A nanobody against a Dyadobacter META domain-containing protein

Our starting design is a nanobody set against a META domain-containing protein from Dyadobacter. Every structure and outcome here is a computer prediction, not a measurement.

Target: MLTLALANLSCRQEASLQRDLELTGSWKLESIVEDNVQMPATNNQLVTSMVFKDKGELEARTASNFISGYYETGQQNTMQIAGGGTQRTETAWGERFINALPAIDHYELKPDRLILYYQNTNQLIFSRMIQ

Starting nanobody: QVQLQESGGGLVQAGGSLRLSCAASGSISSSAFITWYRQAPGKQREWVATMLPGGILQYASSVEGRFTLSRDNAKNTVYLQMNSLKPEDTAVYYCNLAKESKFYWGQGTQVTVSS

Folding the sequences together gives this model.
């Protein structure tokens, strides 16, 4: 019963770990989903980005501010972020992004797409940056 | 292992002030991030303020100008001075310490602001 399921889950867990190793790198924020309303980035907002580093450090940027901090991932794609940065005035978009970061609790990772979930079903949706 | 304990919450009328304390069981590294969050019933956890490495202070726009972070290294304690309190500031306030990619949470202290 569970022996066959554990064998299949072990193979899927190894593939998931390979995808989790792809979390590191640079990601551009493409849209925010809050209360089931999707808000895609406009041209000025496309500079909003995150960099996940190998040893649990992160950096993030809005058009106005730079953020640095730490992240931790765990089983079942859980995630936690602590960070802060410069205090220049934010747009509503930048404010939503910055305020979402401490509330992130899990993620979904695909080869060219990262989704960070916060406060149940709200989402930050990213694409991988080429640089 | 770091233990965090919040205190100083209570009931206050709108326009009043409270000072929250976050006491750590050991010294707080200069490279640590110390963050206050709050969560009201039925609402999302909200970032309030962060003390970054180097003593840089950052505040959410909803509290900027009214709340002030400070620390006392001799007491291993971080403070959140909350002035000009509003009913929407009502929440359980949590202290978080993040260092070397590890996160430590307190159990929270209740702040209630009556109109």
């Amino acid at each position: 019963m569970l022996t066959l399921a554990l064998a299949n889950l072990s193979c899927r867990q190894e593939a998931s770990l390979q995808r989790d190793l792809e979390l590191t790198g640079s990601w551009k924020l493409e849209s925010i989903v809050e209360d089931n309303v999707q808000m895609p980035a406009t041209n000025n907002q496309l500079v909003t980005s995150m960099v996940f580093k190998d040893k649990g450090e992160l950096e993030a940027r809005t058009a106005s501010n730079f953020i640095s901090g730490y992240y931790e991932t765990g089983q079942q794609n859980t995630m936690q972020i602590a960070g802060g940065g410069t205090q220049r005035t934010e747009t509503a978009w930048g404010e939503r992004f910055i305020n979402a970061l401490p509330a992130i609790d899990h993620y979904e990772l695909k080869p060219d797409r990262l989704i960070l979930y916060y406060q149940n079903t709200n989402q930050l949706i990213f694409s991988r940056m080429i640089q | 292992q770091v233990q965090l304990q919040e205190s100083g919450g209570g009931l206050v009328q709108a326009g009043g002030s409270l000072r929250l304390s976050c006491a750590a069981s050991g010294s707080i590294s200069s490279s640590a991030f110390i963050t206050w969050y709050r969560q009201a019933p039925g609402k999302q956890r909200e970032w309030v303020a962060t003390m970054l490495p180097g003593g840089i202070l950052q505040y959410a726009s909803s509290v900027e100008g009214r709340f002030t972070l400070s620390r006392d290294n001799a007491k291993n304690t971080v403070y959140l001075q909350m002035n000009s309190l509003k009913p929407e500031d009502t929440a359980v306030y949590y202290c978080n310490l993040a260092k070397e990619s590890k996160f430590y949470w307190g159990q929270g202290t209740q702040v209630t602001v009556s109109s």

Numbering is sequential along each chain, with no antibody scheme. The binder's F33 and F103 lie across two target strands, S68–E72 and Q80–G85, while its framework W47 rests on P102 in a target helix. This design is our first lead.

1. Q: The binder's L52 in CDR2 lies against target G84 and G85, and its S101 in CDR3 hydrogen-bonds to the backbone of target K55 and G56. Weaker or stronger with L52H+S101R? A: Much stronger, by prediction, so this becomes the current lead. H52 only grazes the target, while R101 meets target Y70 and forms a salt bridge with E57. Binder Y37 and Q58 gain hydrogen bonds to target Q80 and N99. The charge pair may help, but neither mutation is tested alone.

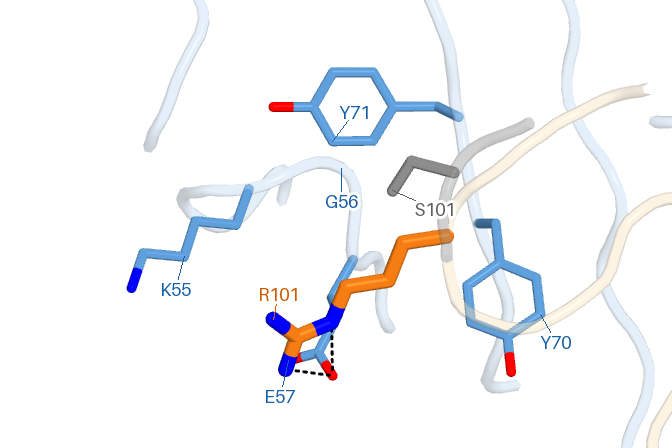
S101R near target K55, E57 and Y70, with the old side chain gray, the new one orange and target residues blue. Dashes in these pictures mark polar contacts in a single prediction; only those that persist from model to model count as bonds in the text.

2. Q: In CDR1, binder F33 covers target Y70 and A82–G84, while T35 makes no lasting contact. True or false: F33M+T35N binds about as well as the current lead? A: False; it is predicted to bind worse. M33 meets target G69, Y70 and G83, and N35 skims A82–G84. The binder shifts, and its Y37 trades hydrogen bonds with target Q80 and P102 for one with G83, perhaps a poor exchange here.

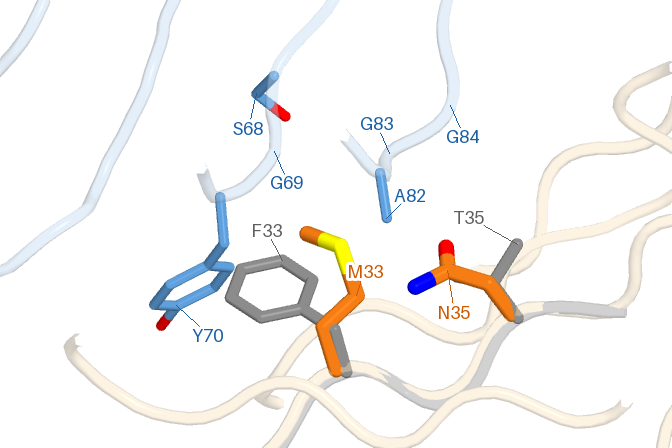
F33M+T35N near target Y70 and A82–G84, with the old binder laid onto the new pose.

3. Q: Binder R101 pairs with target E57, and F103 in CDR3 spans target Y70–E72, Q80 and A82. How does R101Q+F103L alter the interaction? A: The modelled interaction is greatly diminished. Q101 hydrogen-bonds to the backbone of target D54 and K55, L103 misses Y71, and the binder moves. Losing the salt bridge, the broad aromatic ring or both could be responsible.

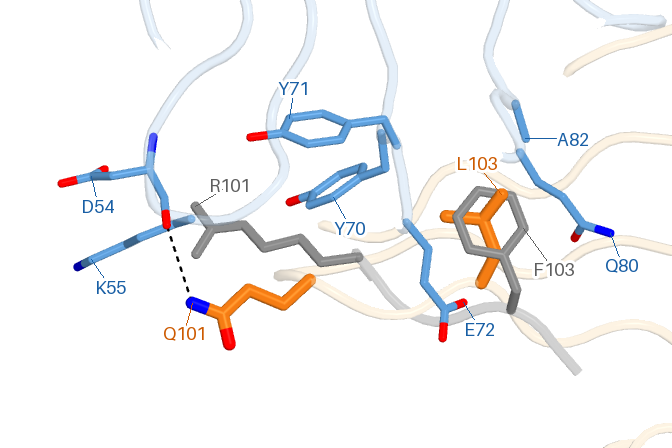
R101Q+F103L among target D54, K55, Y70–E72 and Q80.

4. Q: Binder F33 sits over target Y70 and A82–G84, and N96 in CDR3 hydrogen-bonds to target Q80. What would you expect from F33I+N96I? A: Expect far weaker binding, with no reliable pose. Isoleucine cannot make that hydrogen bond, and its branched shape may suit the glycine-rich strands poorly.

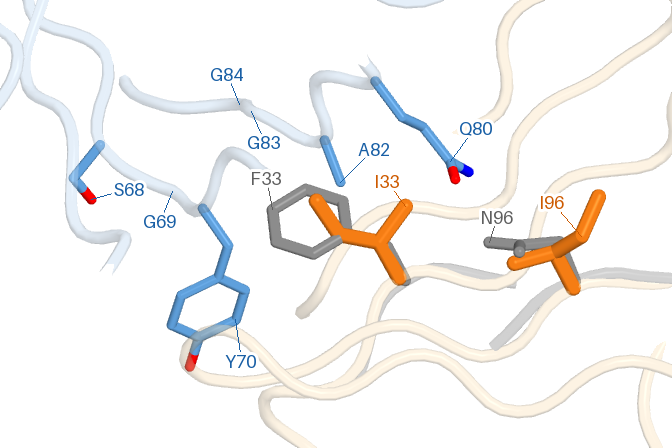
F33I+N96I near target Y70, Q80 and G83, laid onto the earlier design's pose.

5. Q: Binder I56 in CDR2 rests on the target loop residue Q87, and A98 in CDR3 brushes target Y70 and A82. How does I56F+A98V affect the thermodynamic favourability of binding? A: It is predicted to stay about the same, and the current lead stands. F56 keeps the Q87 contact and V98 sits more snugly against Y70 and A82, so both larger side chains seem tolerated.

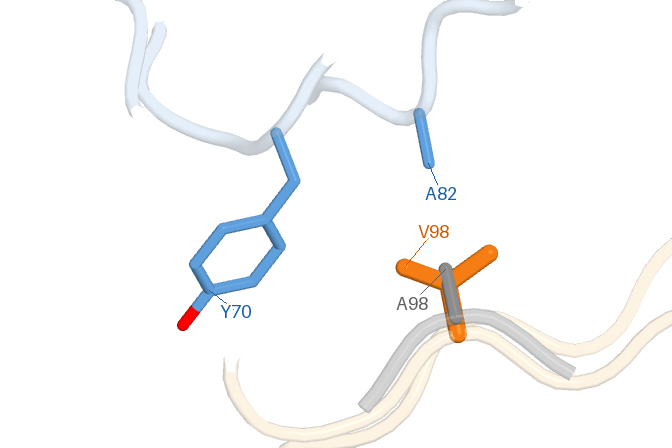
A98V beside target Y70 and A82.

6. Q: Binder I56 touches target Q87, and F103 bridges both target strands. Weaker or stronger with I56L+F103H? A: Far weaker in the prediction, which yields no trustworthy pose. A smaller, more polar ring at 103 may cover the strands less well, although I56L could contribute.

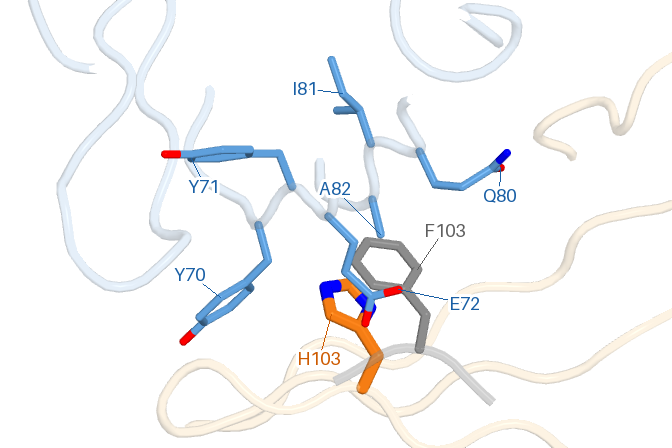
F103H near target Y70–E72 and Q80–A82.

7. Q: Binder H52 grazes target G83 and G84, and R101 contacts target E57 and Y70. True or false: H52A+R101S binds about as well as the current lead? A: False; computed binding is much worse. A52 hardly reaches G84, and S101 returns to the target's K55–G56 backbone. The salt bridge disappears, as does the bond from binder Q58 to target N99. Either loss may matter.

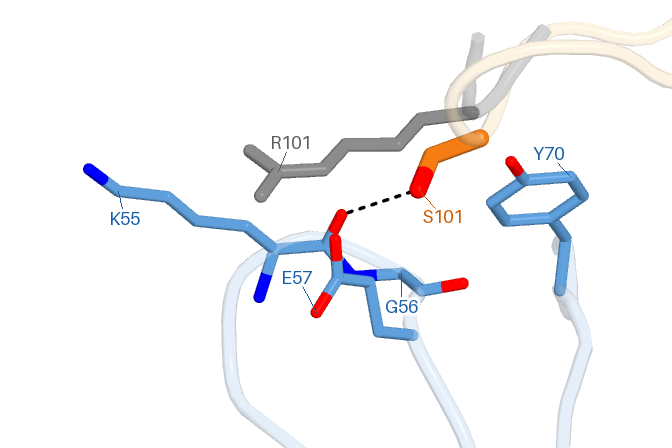
R101S near target K55–E57 and Y70.

8. Q: Binder I56 lies on target Q87, and R101 offsets the charge of target E57. What does I56N+R101Y do to the interaction? A: It is predicted to diminish sharply, leaving the pose uncertain. Tyrosine cannot form the salt bridge, and asparagine offers Q87 less nonpolar surface, so both are plausible causes.

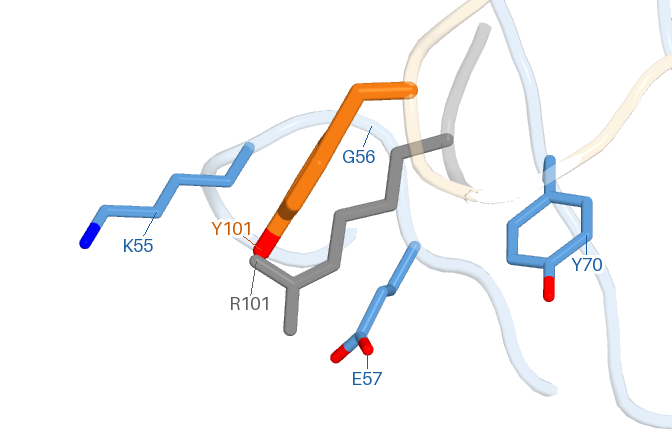
R101Y near target E57 and Y70, laid onto the earlier design's pose.

9. Q: Binder F33 contacts target Y70 and A82–G84, while K99 in CDR3 only skims that Y70. What would you expect from F33Y+K99R? A: Expect much weaker binding, with no dependable placement. The added hydroxyl may be awkward to fit against the strands, but K99R cannot be excluded.

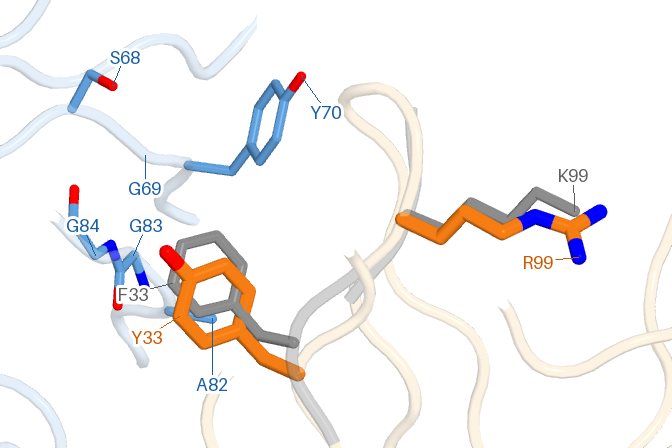
F33Y+K99R near target Y70 and A82–G84.

10. Q: Binder F33 covers both target strands, and H52 lightly touches target G83 and G84. How is the favourability of binding affected by F33Y+H52L? A: It falls steeply in the model. Y33 hydrogen-bonds to the target's G83 backbone but leaves Y70, and L52 ends up near target P102. Binder Y37 and N96 both lose target Q80. The new hydrogen bond apparently does not repay this rearrangement.

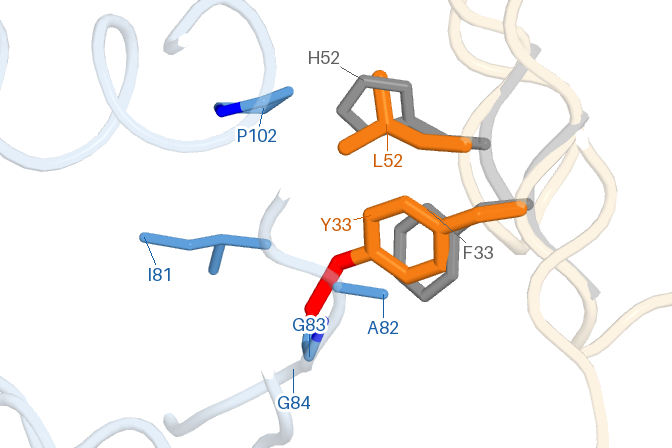
F33Y+H52L near target A82–G84 and P102, with the old binder laid onto the new pose.

11. Q: Binder F33 lies on target Y70 and A82–G84, and Q58 in CDR2 hydrogen-bonds to target N99 and the I98 backbone. Weaker or stronger with F33M+Q58N? A: Predicted to be far weaker. The pose changes, with M33 on target G69, Y70, A82 and G83, and N58 bonding to the G85 backbone. Binder Y37 loses its bonds to target Q80 and P102. The shorter asparagine may hold the binder less well.

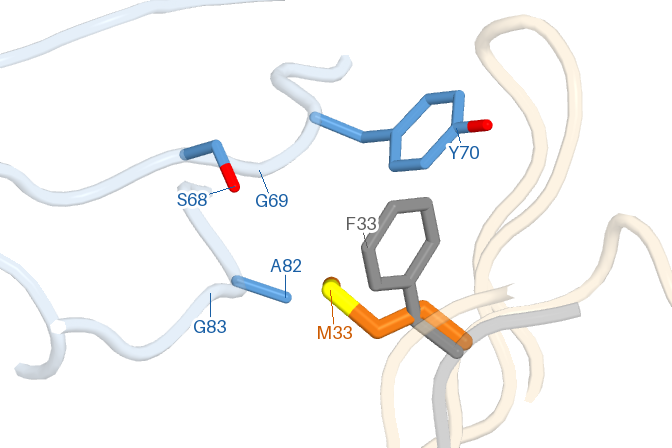
F33M near target G69, Y70, A82 and G83, with the old binder laid onto the new pose.

12. Q: Binder A98 and E100 in CDR3 both brush target Y70, and A98 also nears target A82. True or false: A98L+E100L binds about as well as the current lead? A: False; it is predicted to bind far worse, without a convincing pose. Leucine may crowd a space that accepts valine at 98, or the loop may need its polar E100.

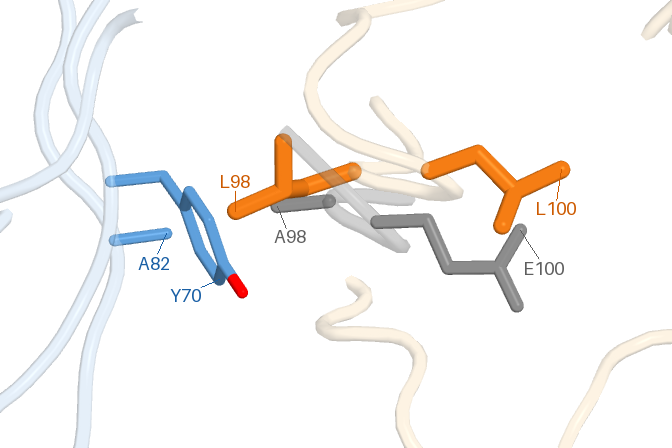
A98L+E100L beside target Y70 and A82.

13. Q: Binder F33 presses on target Y70 and A82–G84, while A98 just reaches Y70 and A82. How does F33M+A98V alter the interaction? A: The predicted interaction is enhanced, making this the current lead. M33 covers target G69, Y70, A82 and G83, and V98 leans on Y70. The binder shifts, its Y37 and Q44 bonding to the backbone of target G83 and N99. Neither mutation gave a gain with its earlier partners, so they may complement each other around Y70. Design 11 shifts similarly, so those new bonds alone do not explain the result.

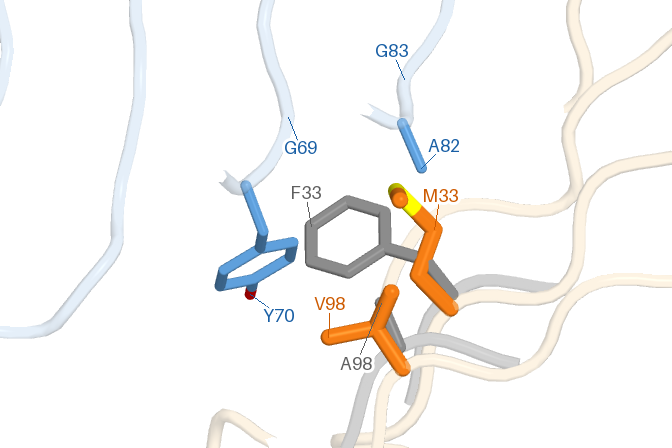
F33M+A98V around target Y70 and A82, with the old binder laid onto the new pose.

14. Q: In this pose, binder T50 in CDR2 contacts target G83 and G84, hydrogen-bonding to the G83 backbone, and R101 lies against the like-charged target K55. What would you expect from T50A+R101K? A: Expect much weaker binding. A50 makes no consistent contact, binder Y37 loses its G83 bond, and K101 stays beside K55. Since the charge is retained, losing threonine's hydroxyl is the likelier cause.

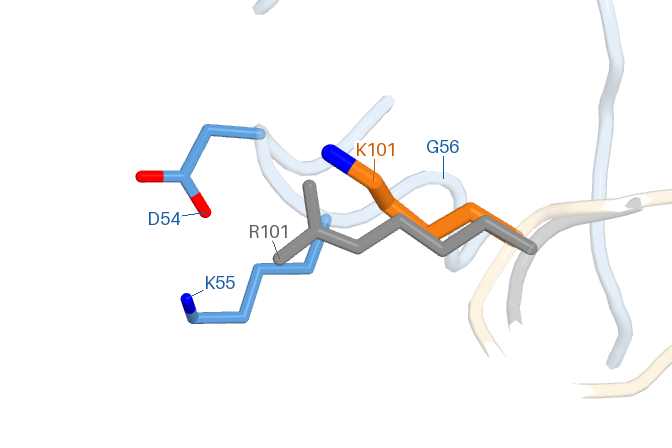
R101K beside target D54–G56.

15. Q: Binder M33 spans target G69, Y70, A82 and G83, and K102 in CDR3 grazes target E72. How does M33V+K102R affect the favourability of binding? A: By prediction it drops heavily, and no pose is credible. Valine, branched like the earlier isoleucine, may lack methionine's reach, though K102R could share responsibility.

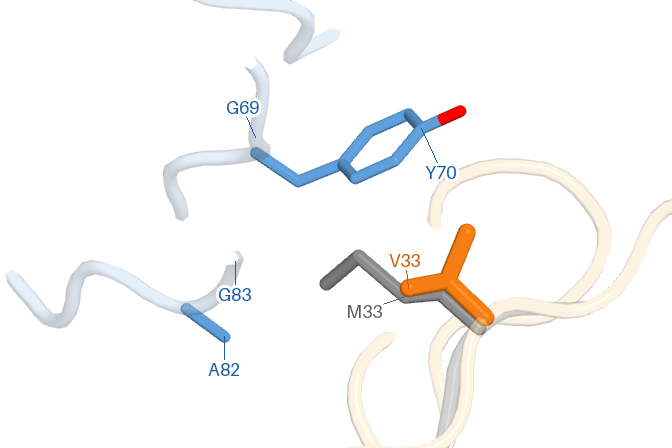
M33V near target G69, Y70, A82 and G83.

16. Q: Binder T35 skims target G83, and R101 still sits against target K55. Weaker or stronger with T35N+R101G? A: Stronger, as modelled, and this becomes the current lead. N35 lightly meets target A82–G84, G101 brushes E72, and binder T50 gains a bond to the target's G84 backbone. Arginine had an acidic partner in the earlier pose but faces lysine here, so removing it may relieve repulsion. N35's share is unknown.

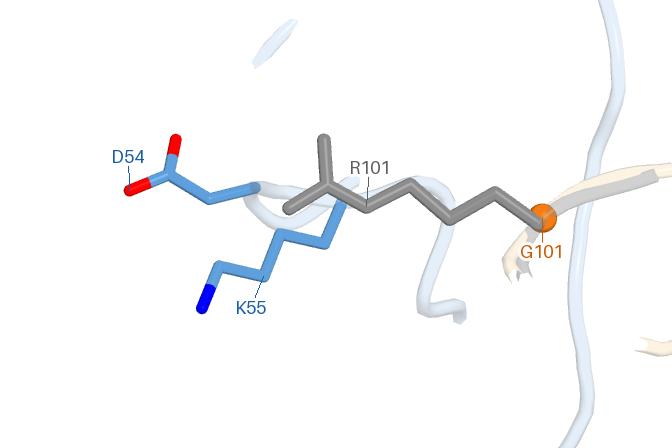
R101G near target D54 and K55.

17. Q: Binder H52 now rests on target G84, and V98 on target Y70. True or false: H52T+V98F binds about as well as the current lead? A: False; predicted binding is far worse, and the pose is unresolved. Phenylalanine may overfill the space beside Y70, as leucine may have, while threonine could lose histidine's contact with G84.

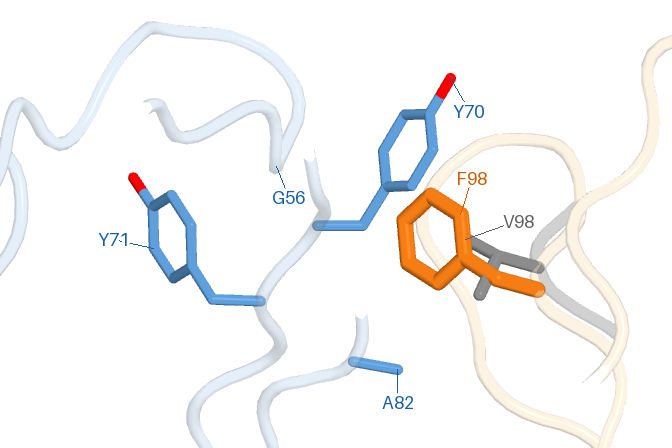
V98F near target Y70 and A82.

The best design overall is design 16, which carries F33M+T35N+L52H+A98V+S101G relative to the start. It has a confidently modelled interface and is predicted to bind far better than the starting nanobody.

Final nanobody: QVQLQESGGGLVQAGGSLRLSCAASGSISSSAMINWYRQAPGKQREWVATMHPGGILQYASSVEGRFTLSRDNAKNTVYLQMNSLKPEDTAVYYCNLVKEGKFYWGQGTQVTVSS

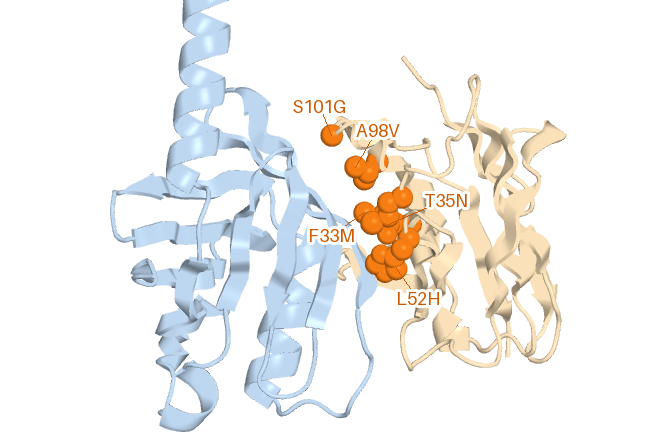
The final complex, with the target pale blue, the binder pale orange and side chains that differ from the start as orange spheres.

What does this target want? The predictions favor nonpolar cover around its Y70: the binder's aromatic F103 across both strands, with flexible M33 and compact V98 together. The target's G83–G85 backbone suits hydrogen-bonding partners, supplied by binder Y37, W47, T50 and Q58, with H52 lying on G84. Binder Y37, Q44 and R45 hold the target's N99–A103 helix, and W105 bonds to target Q80.

At binder position 101, the preference appears to follow the pose: arginine when it reaches target E57, glycine when a positive side chain would face K55. The predictions argue against isoleucine, valine or tyrosine at binder position 33, anything bulkier than valine at 98, and replacing F103, T50 or H52. Because every mutation is tested with a partner, these single-position preferences remain inferences.